Fitting a nanobody to a bacterial peptidase A2 domain

How can a binder grip a surface where greasy side chains lie among lysines and exposed backbone? Covering hydrocarbon is usually favorable, but polar groups stripped of water need new partners. That was the problem posed by this site on a bacterial peptidase A2 domain-containing protein, a patchwork of helix, strand and loop.

The target sequence: MKISVPFKKLGPDDIQRPWLPVTIINPHAGKKIKILGLIDTGADECALPSYYASILGHSLKSGFKKVINTGNGRTIAYSHTVKIIVGNFVIQKTLIDFMPKLSVPLLGMKSFLANFVLTIDYRRQILTLRK

The starting binder, a 121-residue nanobody: QVQLQESGGGLVQAGGSLRLSCAASGTNIRDKNMGWYRQAPGKEREFVAAITPLGQNVYADSVKGRFTISRDNAKNTVYLQMNSLKPEDTAVYYCAVQLPTRGSYLASWYWGQGTQVTVSS

Predicted complex (target, then binder):
Amino acid sequence: MKISVPFKKLGPDDIQRPWLPVTIINPHAGKKIKILGLIDTGADECALPSYYASILGHSLKSGFKKVINTGNGRTIAYSHTVKIIVGNFVIQKTLIDFMPKLSVPLLGMKSFLANFVLTIDYRRQILTLRK
Amino acid sequence: QVQLQESGGGLVQAGGSLRLSCAASGTNIRDKNMGWYRQAPGKEREFVAAITPLGQNVYADSVKGRFTISRDNAKNTVYLQMNSLKPEDTAVYYCAVQLPTRGSYLASWYWGQGTQVTVSS
């Protein structure tokens, strides 16, 4: 499997960044949503803004609660099991974090990036995932 | 200082339509997550719709196909078009914006004062 996508801007005043389209599925309810996630090699886990939990049919606070330390203090996450689809590749039954204070989806190491050879070509502004 | 002013609420018959507006000041909405939440009497505030800076519109299942979120960046205003209204849609509707915190994609939600929507049967 090989996927190459160009960088995108979040808005007109932002820079080009490696956003990747993925599908997130609640395996129990069968509900799904397609998102653009930011490639984030500095994140341990994938994380979504918490309002995606209700869309996927997760009761947000019934997930595994954890505290994440940030440079400006601590924030709350609730972990839920999902399936992640990128292209034709499927990541079965992995935990991701739903975070009330997160503003964009992040694609992190354990639940996503560790499955791939990742190439970020800033000069060409292309991100590539290869299995 | 960020301010969100909702308008367009009111009383409407079941099956009718309303358009809610949220005029923002003190921030530029084009690069922010904007959303609508609602709270019916005796219930917790619930997600209705969101629009992301990258143009993804996201809806709660209960309103999908009936409600449309949109924005006009030139007017710094977010809209919620509500069609085929049902008595179950009766609630106070809140506009919300995620404002970035320092140095990350962490953002605090800021809420408007709300506008009442009442749908009679």
């Amino acid at each position: 499997m090989k996927i190459s996508v160009p960088f995108k801007k979040l808005g007109p005043d932002d820079i080009q960044r490696p956003w990747l389209p993925v599908t997130i599925i609640n395996p129990h309810a069968g509900k799904k949503i397609k998102i653009l996630g930011l490639i984030d090699t500095g994140a341990d886990e994938c994380a979504l803004p918490s309002y995606y939990a209700s869309i996927l049919g997760h009761s947000l606070k019934s997930g595994f609660k954890k505290v994440i330390n940030t440079g400006n203090g601590r924030t709350i996450a609730y972990s839920h099991t999902v399936k992640i689809i990128v292209g034709n590749f499927v990541i079965q039954k992995t935990l991701i974090d739903f975070m009330p204070k997160l503003s964009v989806p992040l694609l992190g190491m354990k639940s996503f990036l560790a499955n791939f050879v990742l190439t970020i070509d800033y000069r060409r502004q292309i991100l590539t995932l290869r299995k | 200082q960020v301010q969100l002013q909702e308008s367009g609420g009111g009383l409407v018959q079941a099956g009718g339509s309303l358009r809610l507006s949220c005029a923002a000041s003190g921030t530029n909405i084009r690069d922010k997550n904007m959303g609508w939440y609602r709270q019916a009497p005796g219930k917790e505030r619930e997600f209705v719709a969101a629009i992301t800076p990258l143009g993804q519109n996201v809806y709660a299942d209960s309103v999908k196909g009936r409600f449309t979120i949109s924005r006009d960046n030139a007017k710094n205003t977010v809209y919620l078009q509500m069609n085929s209204l049902k008595p179950e849609d009766t609630a106070v509707y809140y506009c919300a914006v995620q404002l970035p915190t320092r140095g990350s994609y962490l953002a605090s939600w800021y809420w408007g004062q709300g506008t009442q929507v009442t749908v009679s049967s």

All structures and outcomes here came from computer prediction, and real binding may differ. Residues are numbered sequentially along each chain, without an antibody numbering scheme.

At the start, the binder's CDR2 lay against target L10, L36, Y52 and I55, while CDR3 paired backbones with target K101 and S103. Each mutant was built on the best design so far, the baseline, and compared with it.

The first mutant combined L54→E in CDR2 with A107→G in CDR3. The leucine had rested on target L10 and L36, and the alanine had made a backbone hydrogen bond with target K101. The pair outperformed the start in silico and became the baseline. E54 kept the leucine's partners and reached target W19, while G107 preserved the backbone bond. Glutamate may have suited the nearby lysines, or glycine may have eased the loop's fit, but neither could be credited alone.

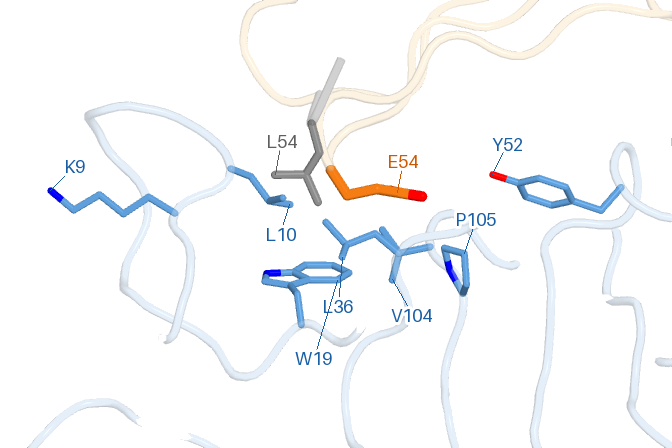
L54→E near target L10, W19 and L36, with the old side chain gray, the new one orange and target residues blue. These views use one predicted model apiece and draw its polar contacts as dashes; the text goes by what most predictions agree on, which may be fewer bonds.

In CDR1, N33→V replaced an asparagine that lay against target Y51 and hydrogen-bonded both to it and to the backbone of target S103. This mutant underperformed badly in silico, and the model could not place it reliably. Valine has no polar side-chain group, so it presumably left those partners unsatisfied.

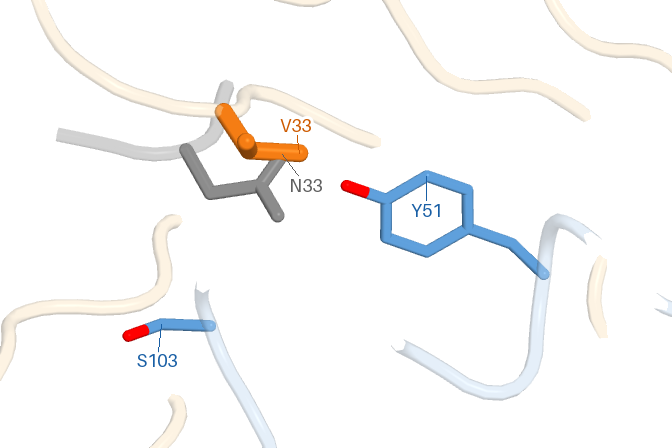
N33→V beside target Y51 and S103.

Also in CDR1, R30→S shortened an arginine that leaned on target P12. The baseline outperformed it, and its docking was uncertain. Serine may have been too short to reach the proline.

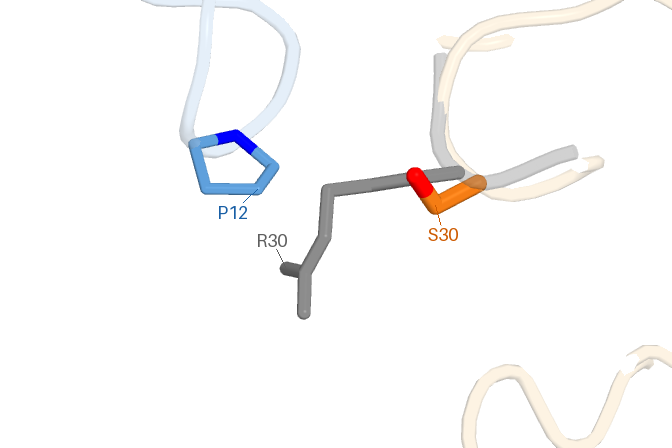
R30→S beside target P12.

G55→R added a side chain at a CDR2 position with no consistent hold on the target. It underperformed, with no dependable binding geometry. Contacts did not explain this, though the loop may have needed glycine's backbone freedom.

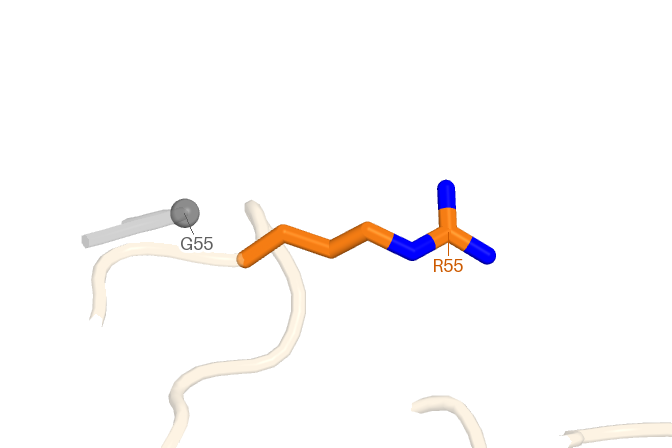
G55→R, with no target residue close enough to be drawn.

The next mutant paired G107→L with S108→A in CDR3. The glycine had bonded to the backbone of target K101, which the serine only grazed. In silico, the pair underperformed by a wide margin. No trustworthy complex emerged, and either added bulk or the lost hydroxyl could have been responsible.

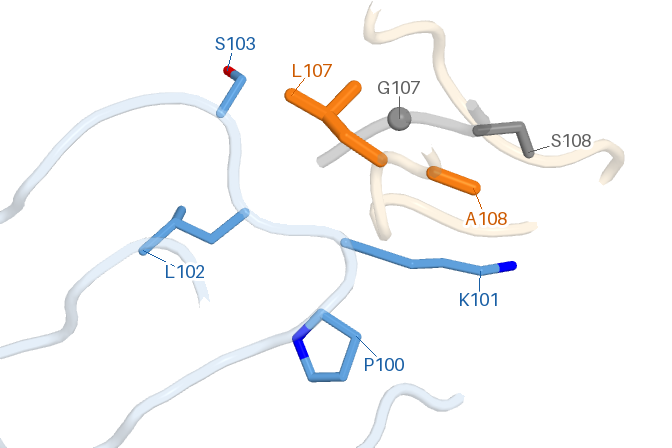
G107→L and S108→A laid onto the baseline's pose, near target P100 through S103.

S108→E changed only that serine at the edge of target K101. It outperformed the baseline and was carried forward. The glutamate formed a salt bridge with K101, so the gain probably came from giving the lysine an opposite charge within reach.

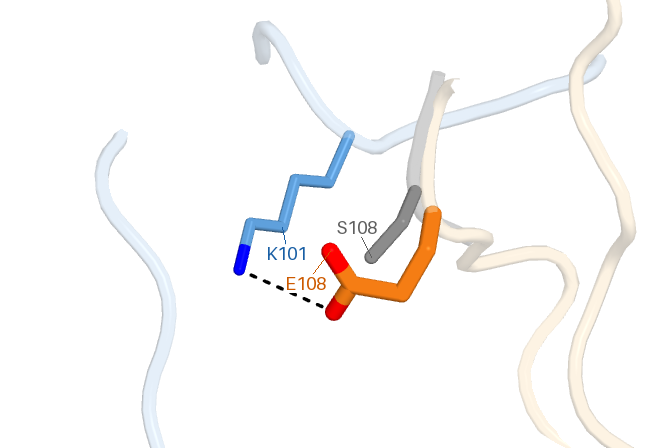
S108→E beside target K101.

V58→L enlarged a CDR2 valine nestled against Y51, Y52 and I55 on the target's helix. The mutant heavily underperformed. Leucine touched the same residues, but elsewhere binder P53 lost target V104 and binder L106 lost target T75. The longer side chain may have nudged the whole nanobody out of position.

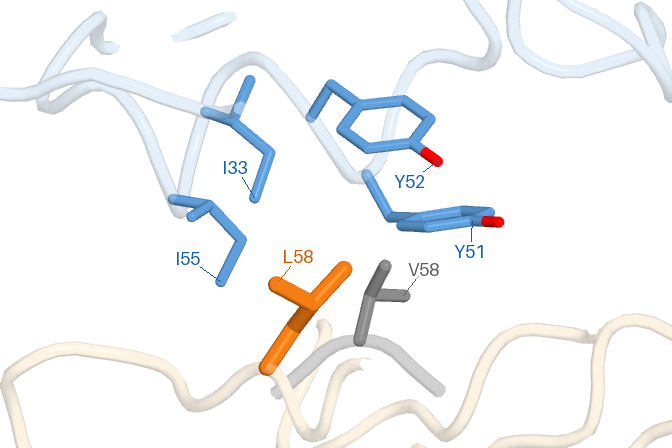
V58→L among target I33, Y51, Y52 and I55.

Nearby, A50→V enlarged an alanine that just brushed target Y51. The mutant drew level in silico and was not kept. Valine sat more fully on the ring, and binder R30 gained a salt bridge to target D13. However, binder N33 lost its bond to Y51, and CDR2 lost contact with target V104 and L36. Gains and losses apparently cancelled.

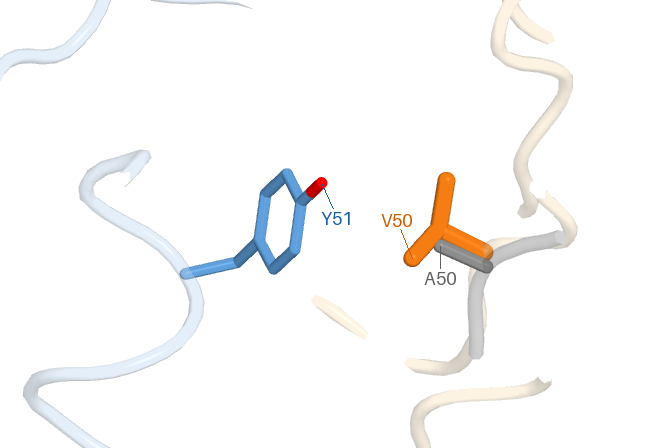
A50→V beside target Y51.

In CDR3, L106→Q put an amide in place of a leucine lodged among target T70, T75, K101 and L102. The baseline far outperformed it. Of those partners, glutamine retained only T70, and binder R30 slipped off target P12. This niche seemed to need a nonpolar occupant.

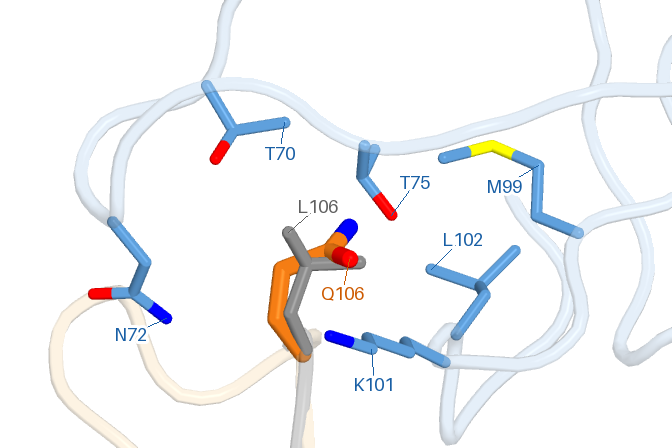
L106→Q among target T70, T75, K101 and L102.

R30→M returned to the arginine on target P12, offering a long but uncharged side chain. It underperformed severely. Methionine still touched the proline, but binder Y105 lost its hydrogen bond to target R17, and binder P53 left target V104. Reach alone was evidently not enough. Since serine had also fared poorly, arginine's charge may have mattered, perhaps through target D13 nearby.

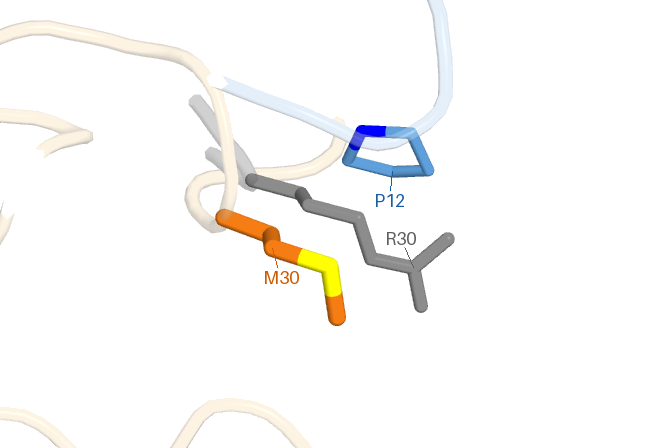
R30→M beside target P12.

E54→K reversed the charge of the CDR2 residue lying on target L10 and L36. In silico, the mutant greatly underperformed. Lysine kept L10 and hydrogen-bonded to the backbone of target K9, but gave up L36, while binder N33 lost its bond to target Y51. Repulsion from target K8 and K9 was a plausible cause.

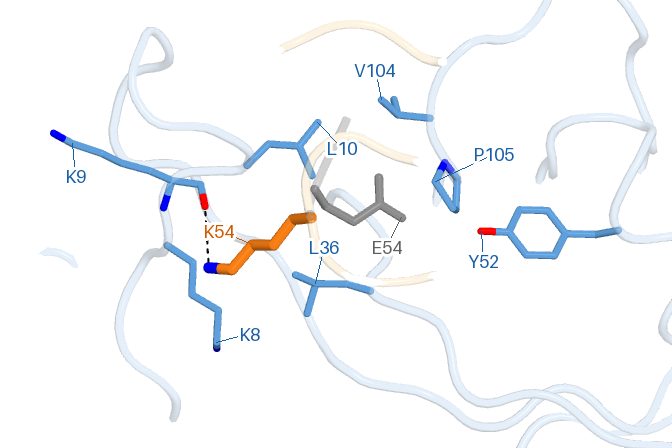
E54→K near target K8, K9, L10 and L36.

G107→L was then made alone, at the glycine paired with the backbone of target K101. It underperformed drastically, without a reliable placement. Leucine was thus harmful even without S108→A. Both alanine and glycine had maintained the backbone bond, suggesting room for only a small residue.

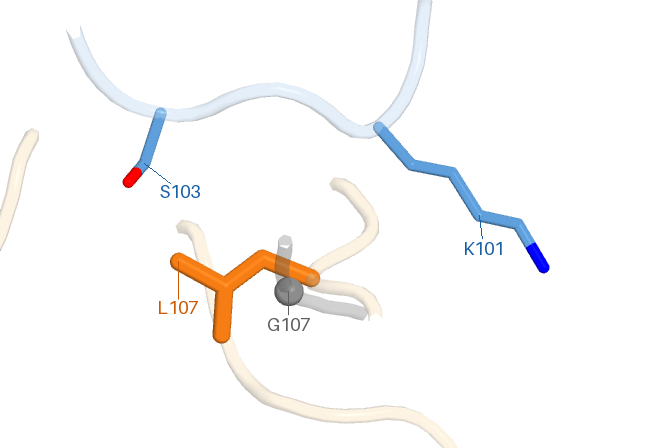
G107→L laid onto the baseline's pose, near target K101 and S103.

Q56→T and Y59→L came together in CDR2. The glutamine had skimmed target K34, I35 and L36, and the tyrosine had made glancing contact with target I55. The baseline outperformed this mutant by a long way, and its docking remained unresolved. Such light contacts did not explain the loss, which could not be assigned to either substitution.

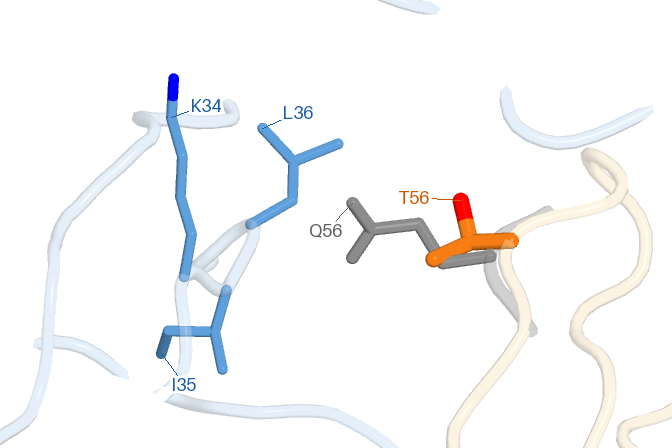
Q56→T laid onto the baseline's pose, near target K34, I35 and L36.

Q98→L replaced a CDR3 glutamine that touched target S103 and hydrogen-bonded to the backbone of target K101. This mutant outperformed the baseline in silico and took its place. Leucine settled along target K101, L102 and S103, although binder S104 lost a hydrogen bond to target N72. Close nonpolar packing probably outweighed the hydrogen bonds given up.

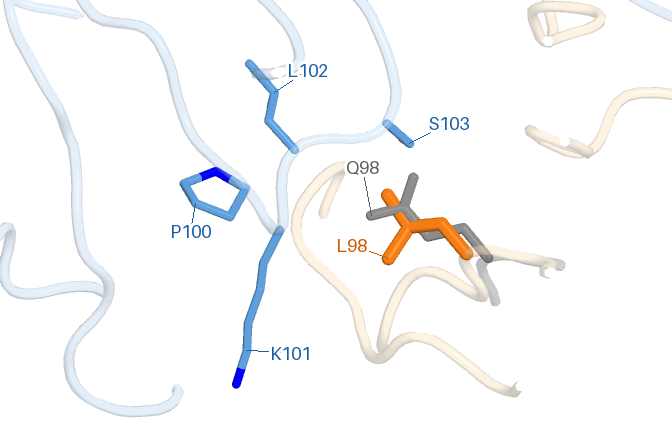
Q98→L beside target P100 through S103.

P53→A removed a CDR2 proline ring resting on target V104. The mutant neither outperformed nor underperformed, so proline stayed. Alanine only grazed target L10, S103 and V104, and packing on the target's helix thinned. A new hydrogen bond from binder E54 to target Y52 may have compensated.

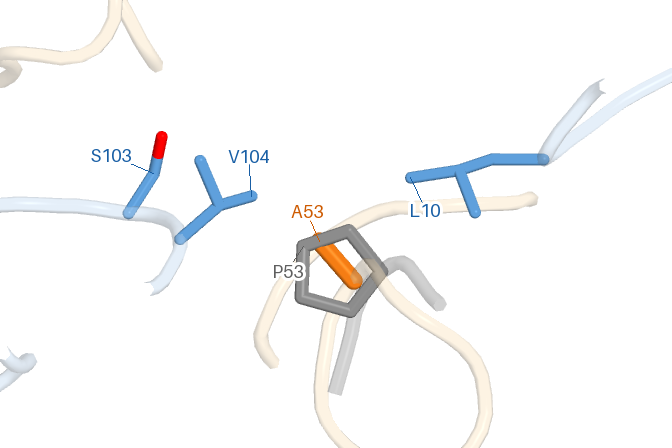
P53→A near target L10, S103 and V104.

The best design overall therefore carried L54→E, A107→G, Q98→L and S108→E. It far outperformed the start in silico, with a confidently predicted interface.

Its sequence: QVQLQESGGGLVQAGGSLRLSCAASGTNIRDKNMGWYRQAPGKEREFVAAITPEGQNVYADSVKGRFTISRDNAKNTVYLQMNSLKPEDTAVYYCAVLLPTRGSYLGEWYWGQGTQVTVSS

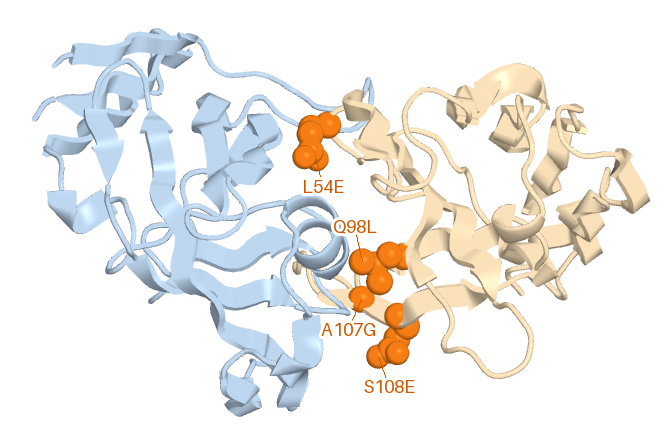
The final complex, with the target pale blue, the binder pale orange and side chains that differ from the start as orange spheres.

So what did this target want? Along its loop from P100 to V104, the predictions favored backbone pairing by binder Y105 and a small residue at 107, leucines at 98 and 106, and glutamate at 108 facing target K101. Around the target's helix, they favored a compact valine at binder 58 and a hydrogen-bonding asparagine at 33, bridging target Y51 and S103. Near the target's N-terminal loop, they preferred arginine at binder 30 and glutamate over lysine at 54. Binder F47 on the helix, D61 on target K31 and W109 on target P100 also supported the modelled interface, but were never varied.

The predictions argued against extra bulk at binder 55, 58 or 107, a polar amide at 106, positive charge at 54, and giving up N33 or R30.